# Single and Paired Edits to a Minibinder Against a PadR N-Terminal Domain

The target was the bacterial transcription regulator PadR N-terminal domain-containing protein; the sequence used may be one domain of it.

Target sequence: MLTLKQDHSELVVLSVLAIGPSYGYAISKDIAARSDGHFKLSPSGMYPLLTKLEKNGLVTTGWEEVKAAGADPDSTGRRRKWYTLSDKGHKQLTKRIEHHRQVQSILDGFVMPSNQSAPESELANG

Starting design, a 63-residue minibinder: MPSYEELYREVERILARFRGTPMGRAARRQQEWYRRNVARGREPRRFARWARNVVRFFRRRRQ

Modelled complex:
């Protein structure tokens, strides 16, 4: 099981919401399933993160009344918060994916054991 | 193998049943974002995955 830093956790949550609207618990389950259990985002970590994304305008939320089987129609004690990716959220996700790719490409140039590049020709005053 | 147009129309049909709801309006904003910002030929798998998930999500929430 891996623990991701907040920026990566945000990227993953945004990516899940890009697939469609969801509830918080379902987001957590989808993250675990899609990472083959290697990454889990607990409710105590996920809900503050979703709140931050909503405050920043990246996620749109609302409430849905949830009626259990046999529930009194006049009961309003159960509501479920749904989350979707906003237009700004889609744009931010795209930028973050590109930024992640760019950082990985740059880091690979430093940390790979030179399988990919001989420094003999490309590093002249580069 | 549904086309972009077939998937788009399917999403429109199911979202029509949720037109007056905040969740339906949010999903329609996502659909419009895909129409404006993701060209059909460049990201067909991403749109298709979104469309199927939206249909599945709303079918479980009978209006």
């Amino acid at each position: 099981m891996l623990t991701l830093k907040q920026d990566h956790s945000e990227l993953v949550v945004l990516s899940v919401l890009a697939i469609g609207p969801s509830y918080g618990y379902a987001i957590s389950k989808d993250i675990a399933a899609r990472s083959d259990g290697h990454f889990k985002l607990s409710p105590s970590g996920m809900y503050p993160l979703l709140t931050k994304l909503e405050k920043n305008g990246l996620v749109t939320t609302g409430w849905e009344e949830v009626k259990a089987a046999g529930a009194d129609p006049d009961s309003t004690g159960r509501r479920r918060k749904w989350y979707t990716l906003s237009d700004k959220g889609h744009k931010q996700l795209t930028k973050r994916i590109e930024h992640h790719r760019q950082v990985q490409s740059i880091l690979d140039g430093f940390v790979m054991p030179s399988n990919q590049s001989a420094p003999e020709s490309e590093l002249a005053n580069g | 193998m549904p086309s972009y147009e077939e998937l788009y129309r399917e999403v429109e049909r199911i979202l029509a049943r949720f037109r007056g709801t905040p969740m339906g309006r949010a999903a329609r904003r996502q659909q419009e974002w895909y129409r404006r910002n993701v060209a059909r030929g460049r990201e067909p798998r991403r749109f298709a995955r979104w469309a199927r998930n939206v249909v599945r999500f709303f079918r479980r929430r009978r209006q």

All structures and binding effects reported here were computed, not measured in a laboratory, and whether any of these designs truly binds is unknown.

## Round 1: R61Y

Arg61 sat in the loop after the binder's helix 3. It hydrogen-bonded to the target's Tyr23 and formed a salt bridge with the target's Glu64, with the like-charged target residue Arg80 nearby. The edit put a tyrosine there.

Taken on its own, R61Y appeared to disfavor binding in the model, and the starting design remained the running best. The new Tyr61 had no reliably predicted position. Tyrosine is uncharged at neutral pH, so the likely cost was the salt bridge with Glu64.

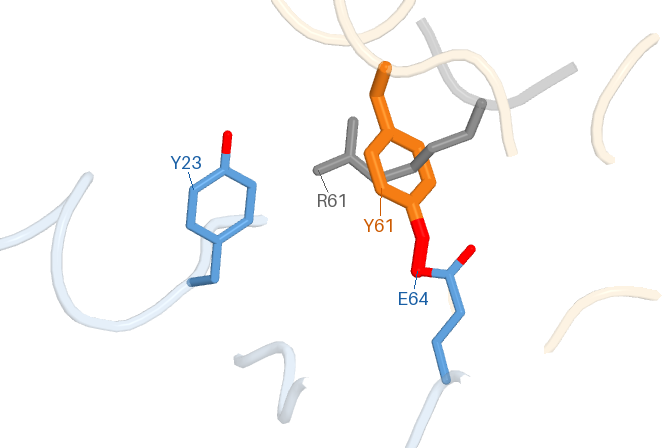
Close-up of R61Y, with the old side chain in gray, the new one in orange and the target's Tyr23 and Glu64 in blue. Here and below, any dashes link polar atoms that lie close in one sampled model; a bond that most other predictions lack is treated as absent in the text.

## Round 2: W50L

Trp50, on helix 3 of the binder, lay against the target's Ile19. The edit replaced its large aromatic side chain with leucine, which is smaller and still hydrophobic.

Per the run, W50L appeared to compromise predicted binding relative to the running best, and it was not kept. Leu50 was not placed with confidence. Hydrophobic character alone was probably not enough here; the lost size and aromatic surface may have mattered.

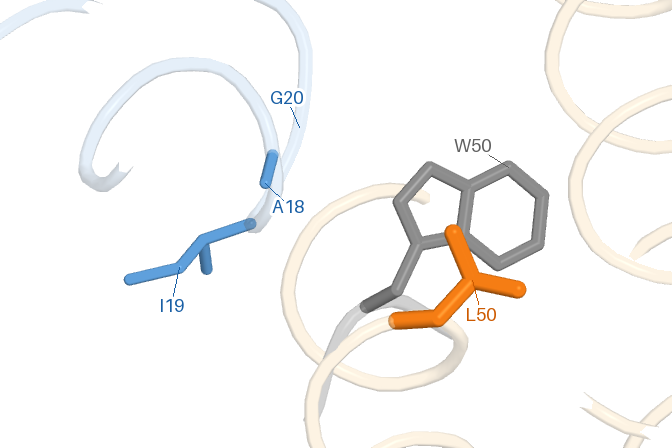
Close-up of W50L, the variant laid onto the earlier design's pose, with the target's Ala18, Ile19 and Gly20.

## Round 3: Q30L

Gln30, on helix 2 of the binder, used its side chain to hydrogen-bond to the backbone of the target's Leu17. Leucine is similar in size but has no polar group in its side chain.

The Q30L variant's predicted affinity for the target decreased, and the running best stood. Leu30 had no dependable position in the model. The simplest inference is that a nonpolar side chain could not replace the hydrogen bond.

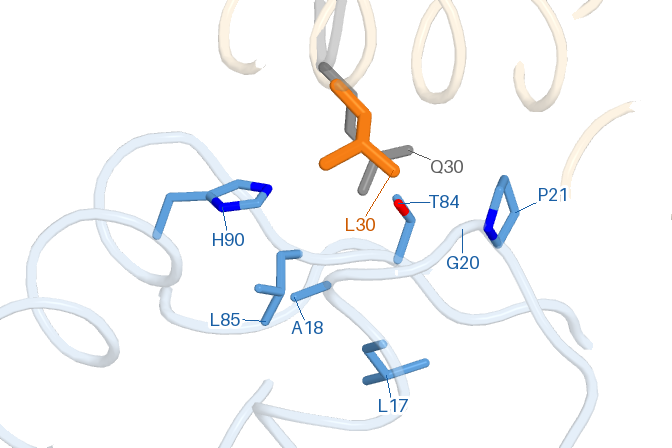
Close-up of Q30L, with the target's Leu17, Ala18, Gly20, Pro21, Thr84, Leu85 and His90.

## Round 4: R46F

Arg46, near the start of helix 3 in the binder, made only slight contact with the target's Leu93. The edit exchanged this long, charged side chain for an aromatic, hydrophobic one.

Effect on predicted affinity, R46F: beneficial. The variant ranked above the running best and replaced it, so Phe46 was carried forward. Phe46 now rested against the target's Ile97. A hydrophobic ring probably suited this greasy neighbor better than a charged arginine did.

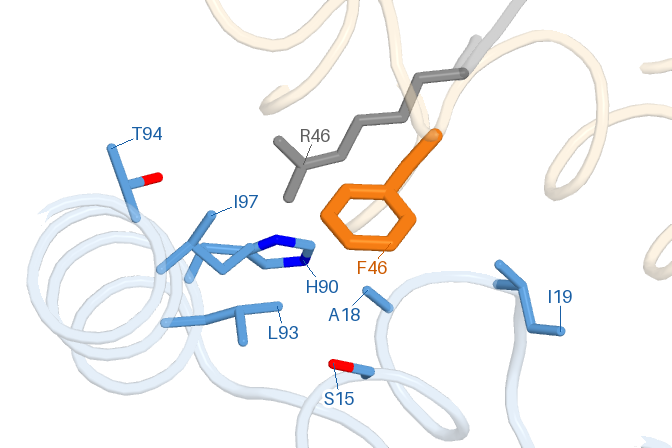
Close-up of R46F, with the target's Ser15, Ala18, Ile19, His90, Leu93, Thr94 and Ile97.

## Round 5: N53E

Asn53, on helix 3, was close to the target's Ile19. It hydrogen-bonded to that residue's backbone in the starting model, but made only light contact with it in the running best. The edit introduced a longer, negatively charged glutamate.

N53E was tried, and binding to the target dropped sharply, per model; the edit was dropped. Glu53 could not be placed reliably. A charge beside hydrophobic Ile19 was a likely handicap, along with the loss of the smaller, neutral amide.

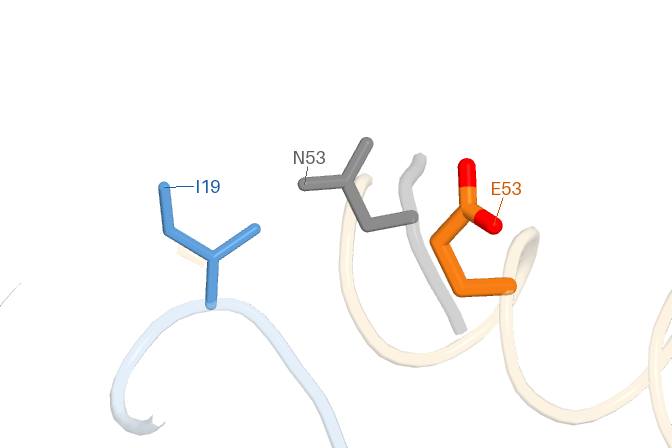
Close-up of N53E, with the target's Ile19.

## Round 6: W33R

Trp33, on helix 2 of the binder, lay against the target's His90. The edit traded its broad aromatic surface for a flexible, positively charged arginine.

The predicted outcome for W33R was a large loss of affinity, and the running best was unchanged. Arg33 had no trustworthy position. The loss of aromatic contact with His90 is the probable reason.

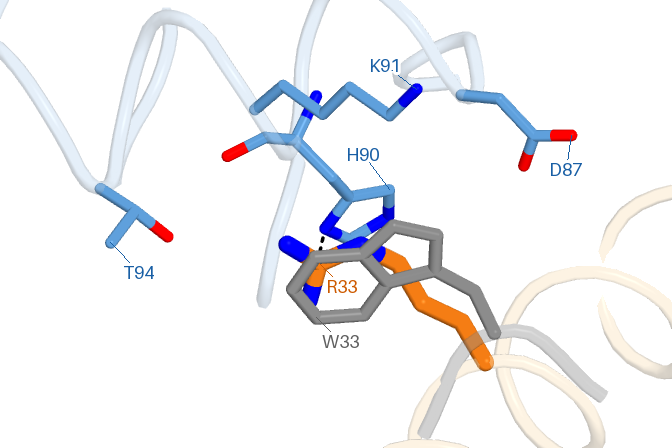
Close-up of W33R, with the target's Asp87, His90, Lys91 and Thr94.

## Round 7: R45E with R61A

Two loop residues of the binder changed together. Arg45 was near the target's Arg101, a pairing of like charges, and became glutamate. Arg61, with its hydrogen bond to Tyr23 and salt bridge to Glu64 on the target, became alanine.

Taken together, R45E and R61A appeared to disfavor binding strongly in the model, and neither was kept. Neither new residue was confidently positioned. Alanine cannot form a salt bridge, which may account for part of the loss, but the pair does not show how much each edit contributed.

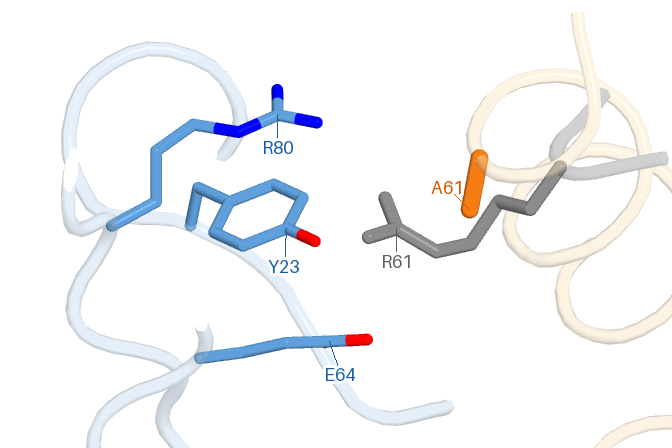
Close-up of R61A, with the target's Tyr23, Glu64 and Arg80.

## Round 8: A26V

Ala26, on helix 2 of the binder, fitted against the target's Trp82 and Thr84. Valine kept the site hydrophobic but added bulk.

Per the run, A26V appeared to compromise predicted binding severely, and the running best stood. Val26 had no dependable placement. The likeliest explanation is that there was little room for a larger side chain.

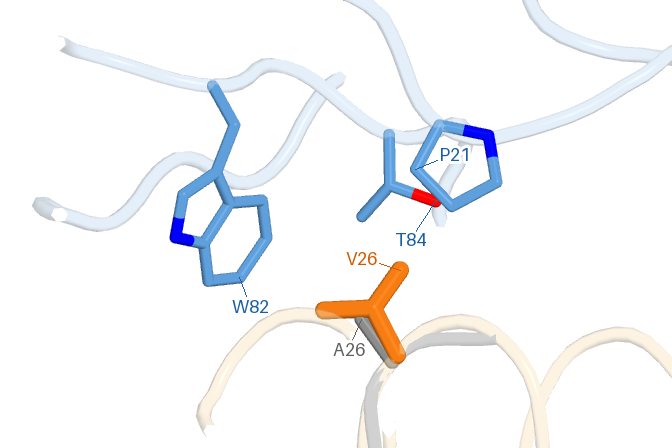
Close-up of A26V, the variant laid onto the earlier design's pose, with the target's Pro21, Trp82 and Thr84.

## Round 9: E43R

Glu43, in the loop between helices 2 and 3 of the binder, had no lasting contact with the target. The edit reversed its charge from negative to positive.

The E43R variant's predicted affinity for the target decreased, so Glu43 was retained. Arg43 also made no lasting contact, while the binder's Trp33 gained one with the target's Lys91. These contacts do not explain the loss.

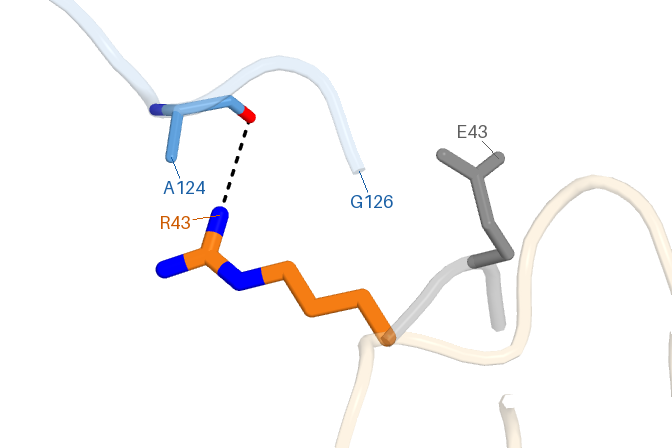
Close-up of E43R, the old binder laid onto the new pose, with the target's Ala124 and Gly126.

## Round 10: A26T

Ala26 was edited again, this time to threonine. The alanine still lay against the target's Trp82 and Thr84; threonine is close to valine in size but carries a hydroxyl group.

Effect on predicted affinity, A26T: strongly detrimental, and the running best was kept. Thr26 was not confidently placed. Since a polar and a nonpolar replacement both fared badly, added bulk is a more likely cause than polarity.

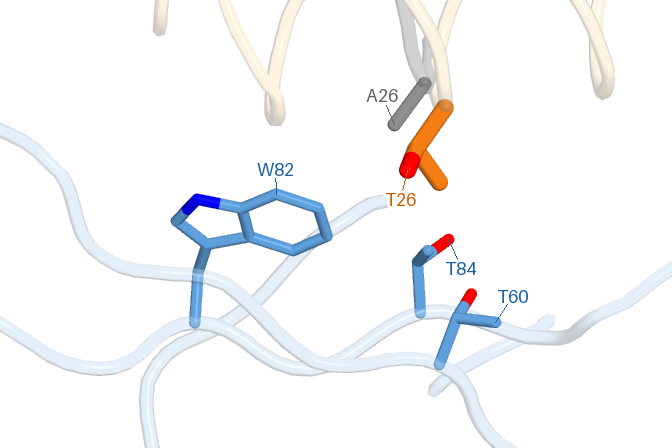
Close-up of A26T, with the target's Thr60, Trp82 and Thr84.

## Round 11: R61L

Arg61 still held its hydrogen bond to the target's Tyr23 and its salt bridge to Glu64. Here it became leucine, which has bulk but no charge.

R61L was tried, and binding to the target dropped, per model; Arg61 stayed. Leu61 kept no steady contact with the target. The lost positive charge was again the probable cause.

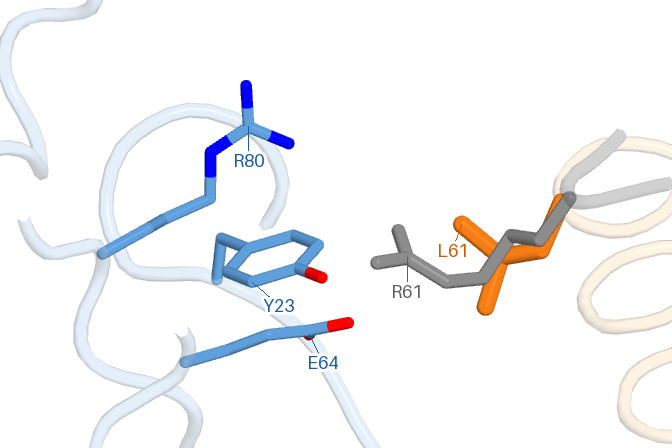
Close-up of R61L, with the target's Tyr23, Glu64 and Arg80.

## Round 12: W50F

Trp50 still covered the target's Ile19 from helix 3. Phenylalanine is smaller than tryptophan but remains aromatic.

The predicted outcome for W50F was a gain of affinity. The variant became the running best, with Phe50 carried forward alongside Phe46. Phe50 touched both Ile19 and Gly20 of the target. A more compact aromatic ring may have fitted this surface better.

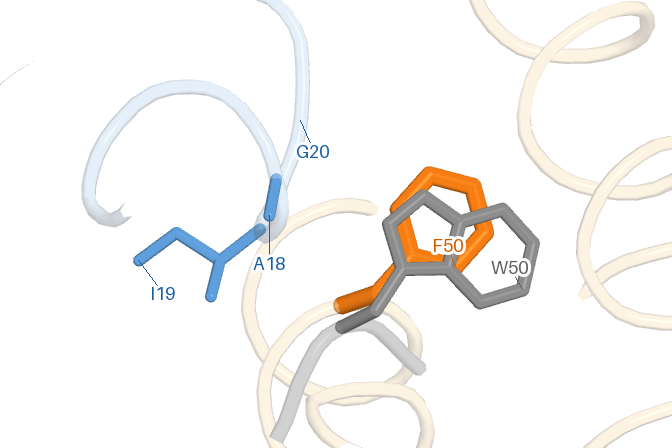
Close-up of W50F, with the target's Ala18, Ile19 and Gly20.

## Round 13: Q30E

In the running best, Gln30 hydrogen-bonded to the backbone of the target's Leu17 and also to Thr84 and His90. Glutamate has nearly the same shape but carries a negative charge.

Taken on its own, Q30E appeared to disfavor binding strongly in the model, and Gln30 was kept. Glu30 had no reliable position. With size nearly unchanged, the likely problem was replacing a neutral amide with a charged group.

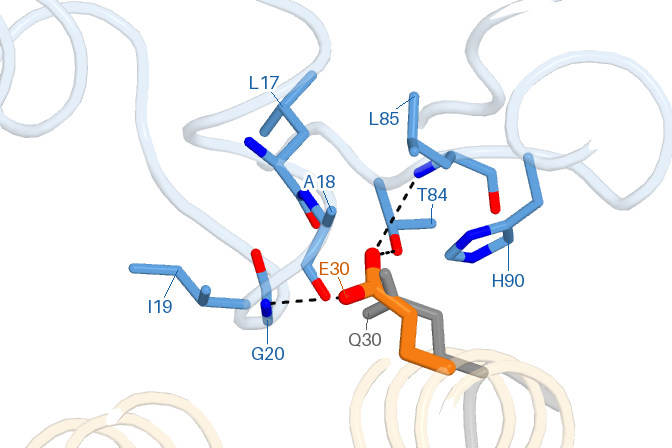
Close-up of Q30E, with the target's Leu17, Ala18, Ile19, Gly20, Thr84, Leu85 and His90.

## Round 14: F50R

Phe50, newly part of the running best, lay against the target's Ile19 and Gly20. The edit replaced it with arginine.

Per the run, F50R appeared to compromise predicted binding severely, and it was set aside. Arg50 was not placed with confidence. A charged side chain was probably a poor substitute for an aromatic one beside Ile19.

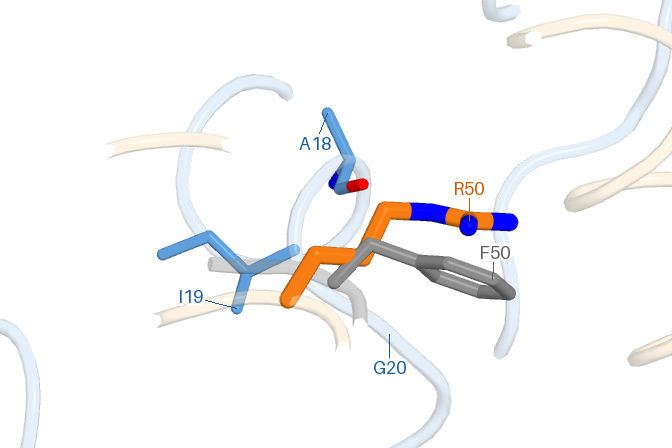
Close-up of F50R, with the target's Ala18, Ile19 and Gly20.

## Round 15: R45L

Arg45, in the binder's loop before helix 3, was still near the like-charged Arg101 of the target. Leucine removed that charge.

The R45L variant's predicted affinity for the target was maintained, and with no clear gain the running best kept Arg45. Leu45 made no lasting contact. Relief from the like charge may have been offset by other losses, but the contacts do not settle this.

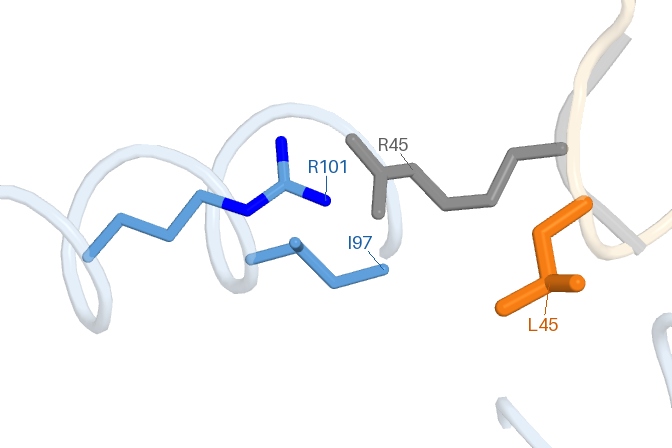
Close-up of R45L, with the target's Ile97 and Arg101.

## Round 16: A27T with R40A

Two binder residues changed together. Ala27, on helix 2, touched the target's Pro21 and became threonine. Arg40, in the loop after that helix, had no steady target contact and became alanine.

Effect on predicted affinity, A27T with R40A: strongly beneficial. Both edits entered the new running best. Thr27 still touched Pro21, and Ala40 remained free of steady contact. Elsewhere, Gln30 gained contact with Leu85 but lost its hydrogen bond to Thr84, while Phe57 and Phe58 both lay against Pro21. The gain cannot be assigned to either edit alone.

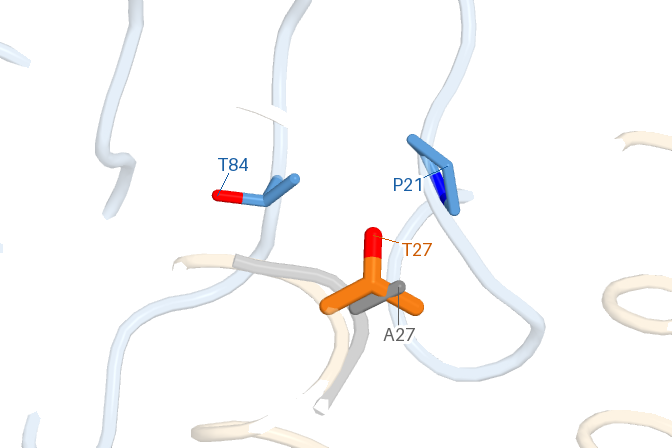
Close-up of A27T, with the target's Pro21 and Thr84.

## Round 17: F57V with R61G

Phe57, on helix 3, lay against the target's Pro21 and Tyr23, and was changed to valine. In the same variant, Arg61, which bonded to Tyr23 and Glu64, was changed to glycine.

F57V and R61G were tried together, and binding to the target dropped sharply, per model; the running best was retained. Val57 made only slight contact with Pro21, Gly61 had no steady contact, and Gln30 lost its contact with Leu85. Lost aromatic surface and lost charge both plausibly contributed, in unknown proportion.

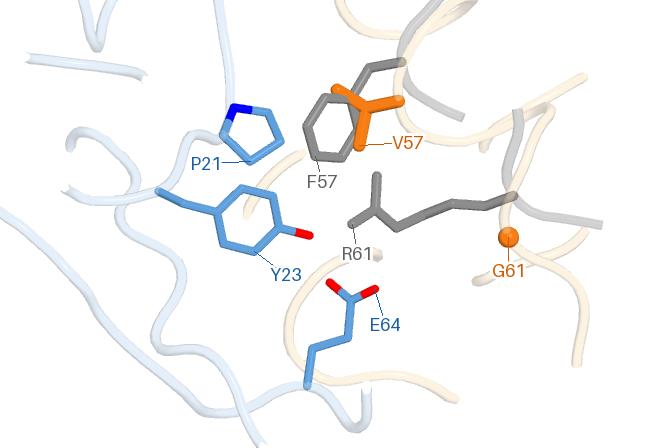
Close-up of R61G and F57V, with the target's Pro21, Tyr23 and Glu64.

## The final design

The best design overall was the variant from round 16, carrying A27T, R40A, R46F and W50F. It was predicted to bind far better than the starting design.

Final design: MPSYEELYREVERILARFRGTPMGRATRRQQEWYRRNVAAGREPRFFARFARNVVRFFRRRRQ

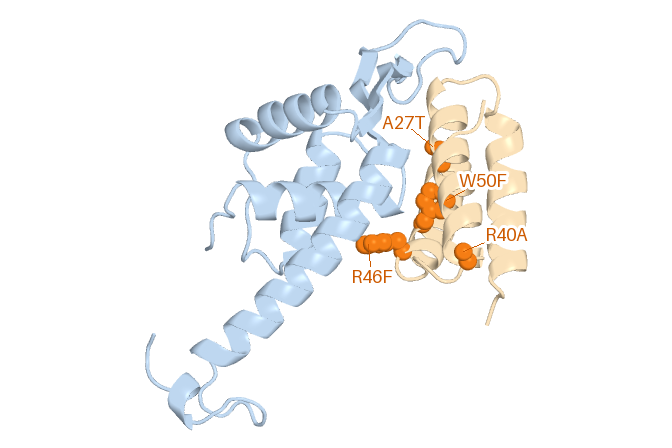
The whole final complex, with the target in pale blue, the binder in pale orange and the side chains that differ from the start as orange spheres.

## What this target wants from a binder

The predictions favor two binder helices that combine aromatic contacts with a few well-placed polar groups. On helix 3, position 50 favors a phenylalanine against Ile19 and Gly20: tryptophan ranked lower, and leucine and arginine each lost ground to the design they were tested in. Position 46 favors phenylalanine over arginine, near Ile97. Phe57 appears worth keeping near Pro21 and Tyr23, though it was tested only together with a change at Arg61.

On helix 2, position 26 favors alanine beside Trp82 and Thr84; both bulkier replacements were predicted to be much worse. Position 33 favors tryptophan over arginine near His90. Position 30 favors glutamine, whose neutral, polar side chain reaches the backbone of Leu17; neither leucine nor glutamate replaced it. Asn53 is likewise favored over glutamate beside Ile19.

At the loop position 61, the predictions favor arginine, which can pair with Glu64 and bond to Tyr23. Tyrosine and leucine each ranked lower alone, and alanine and glycine did so in paired edits. Changes away from steady contacts are harder to read: E43R was predicted to hurt and R45L to make little difference, while A27T and R40A helped only as a pair.

What the predictions advise against is charge in place of the aromatic residues at 33 and 50, extra bulk at 26, and loss of the positive charge at 61.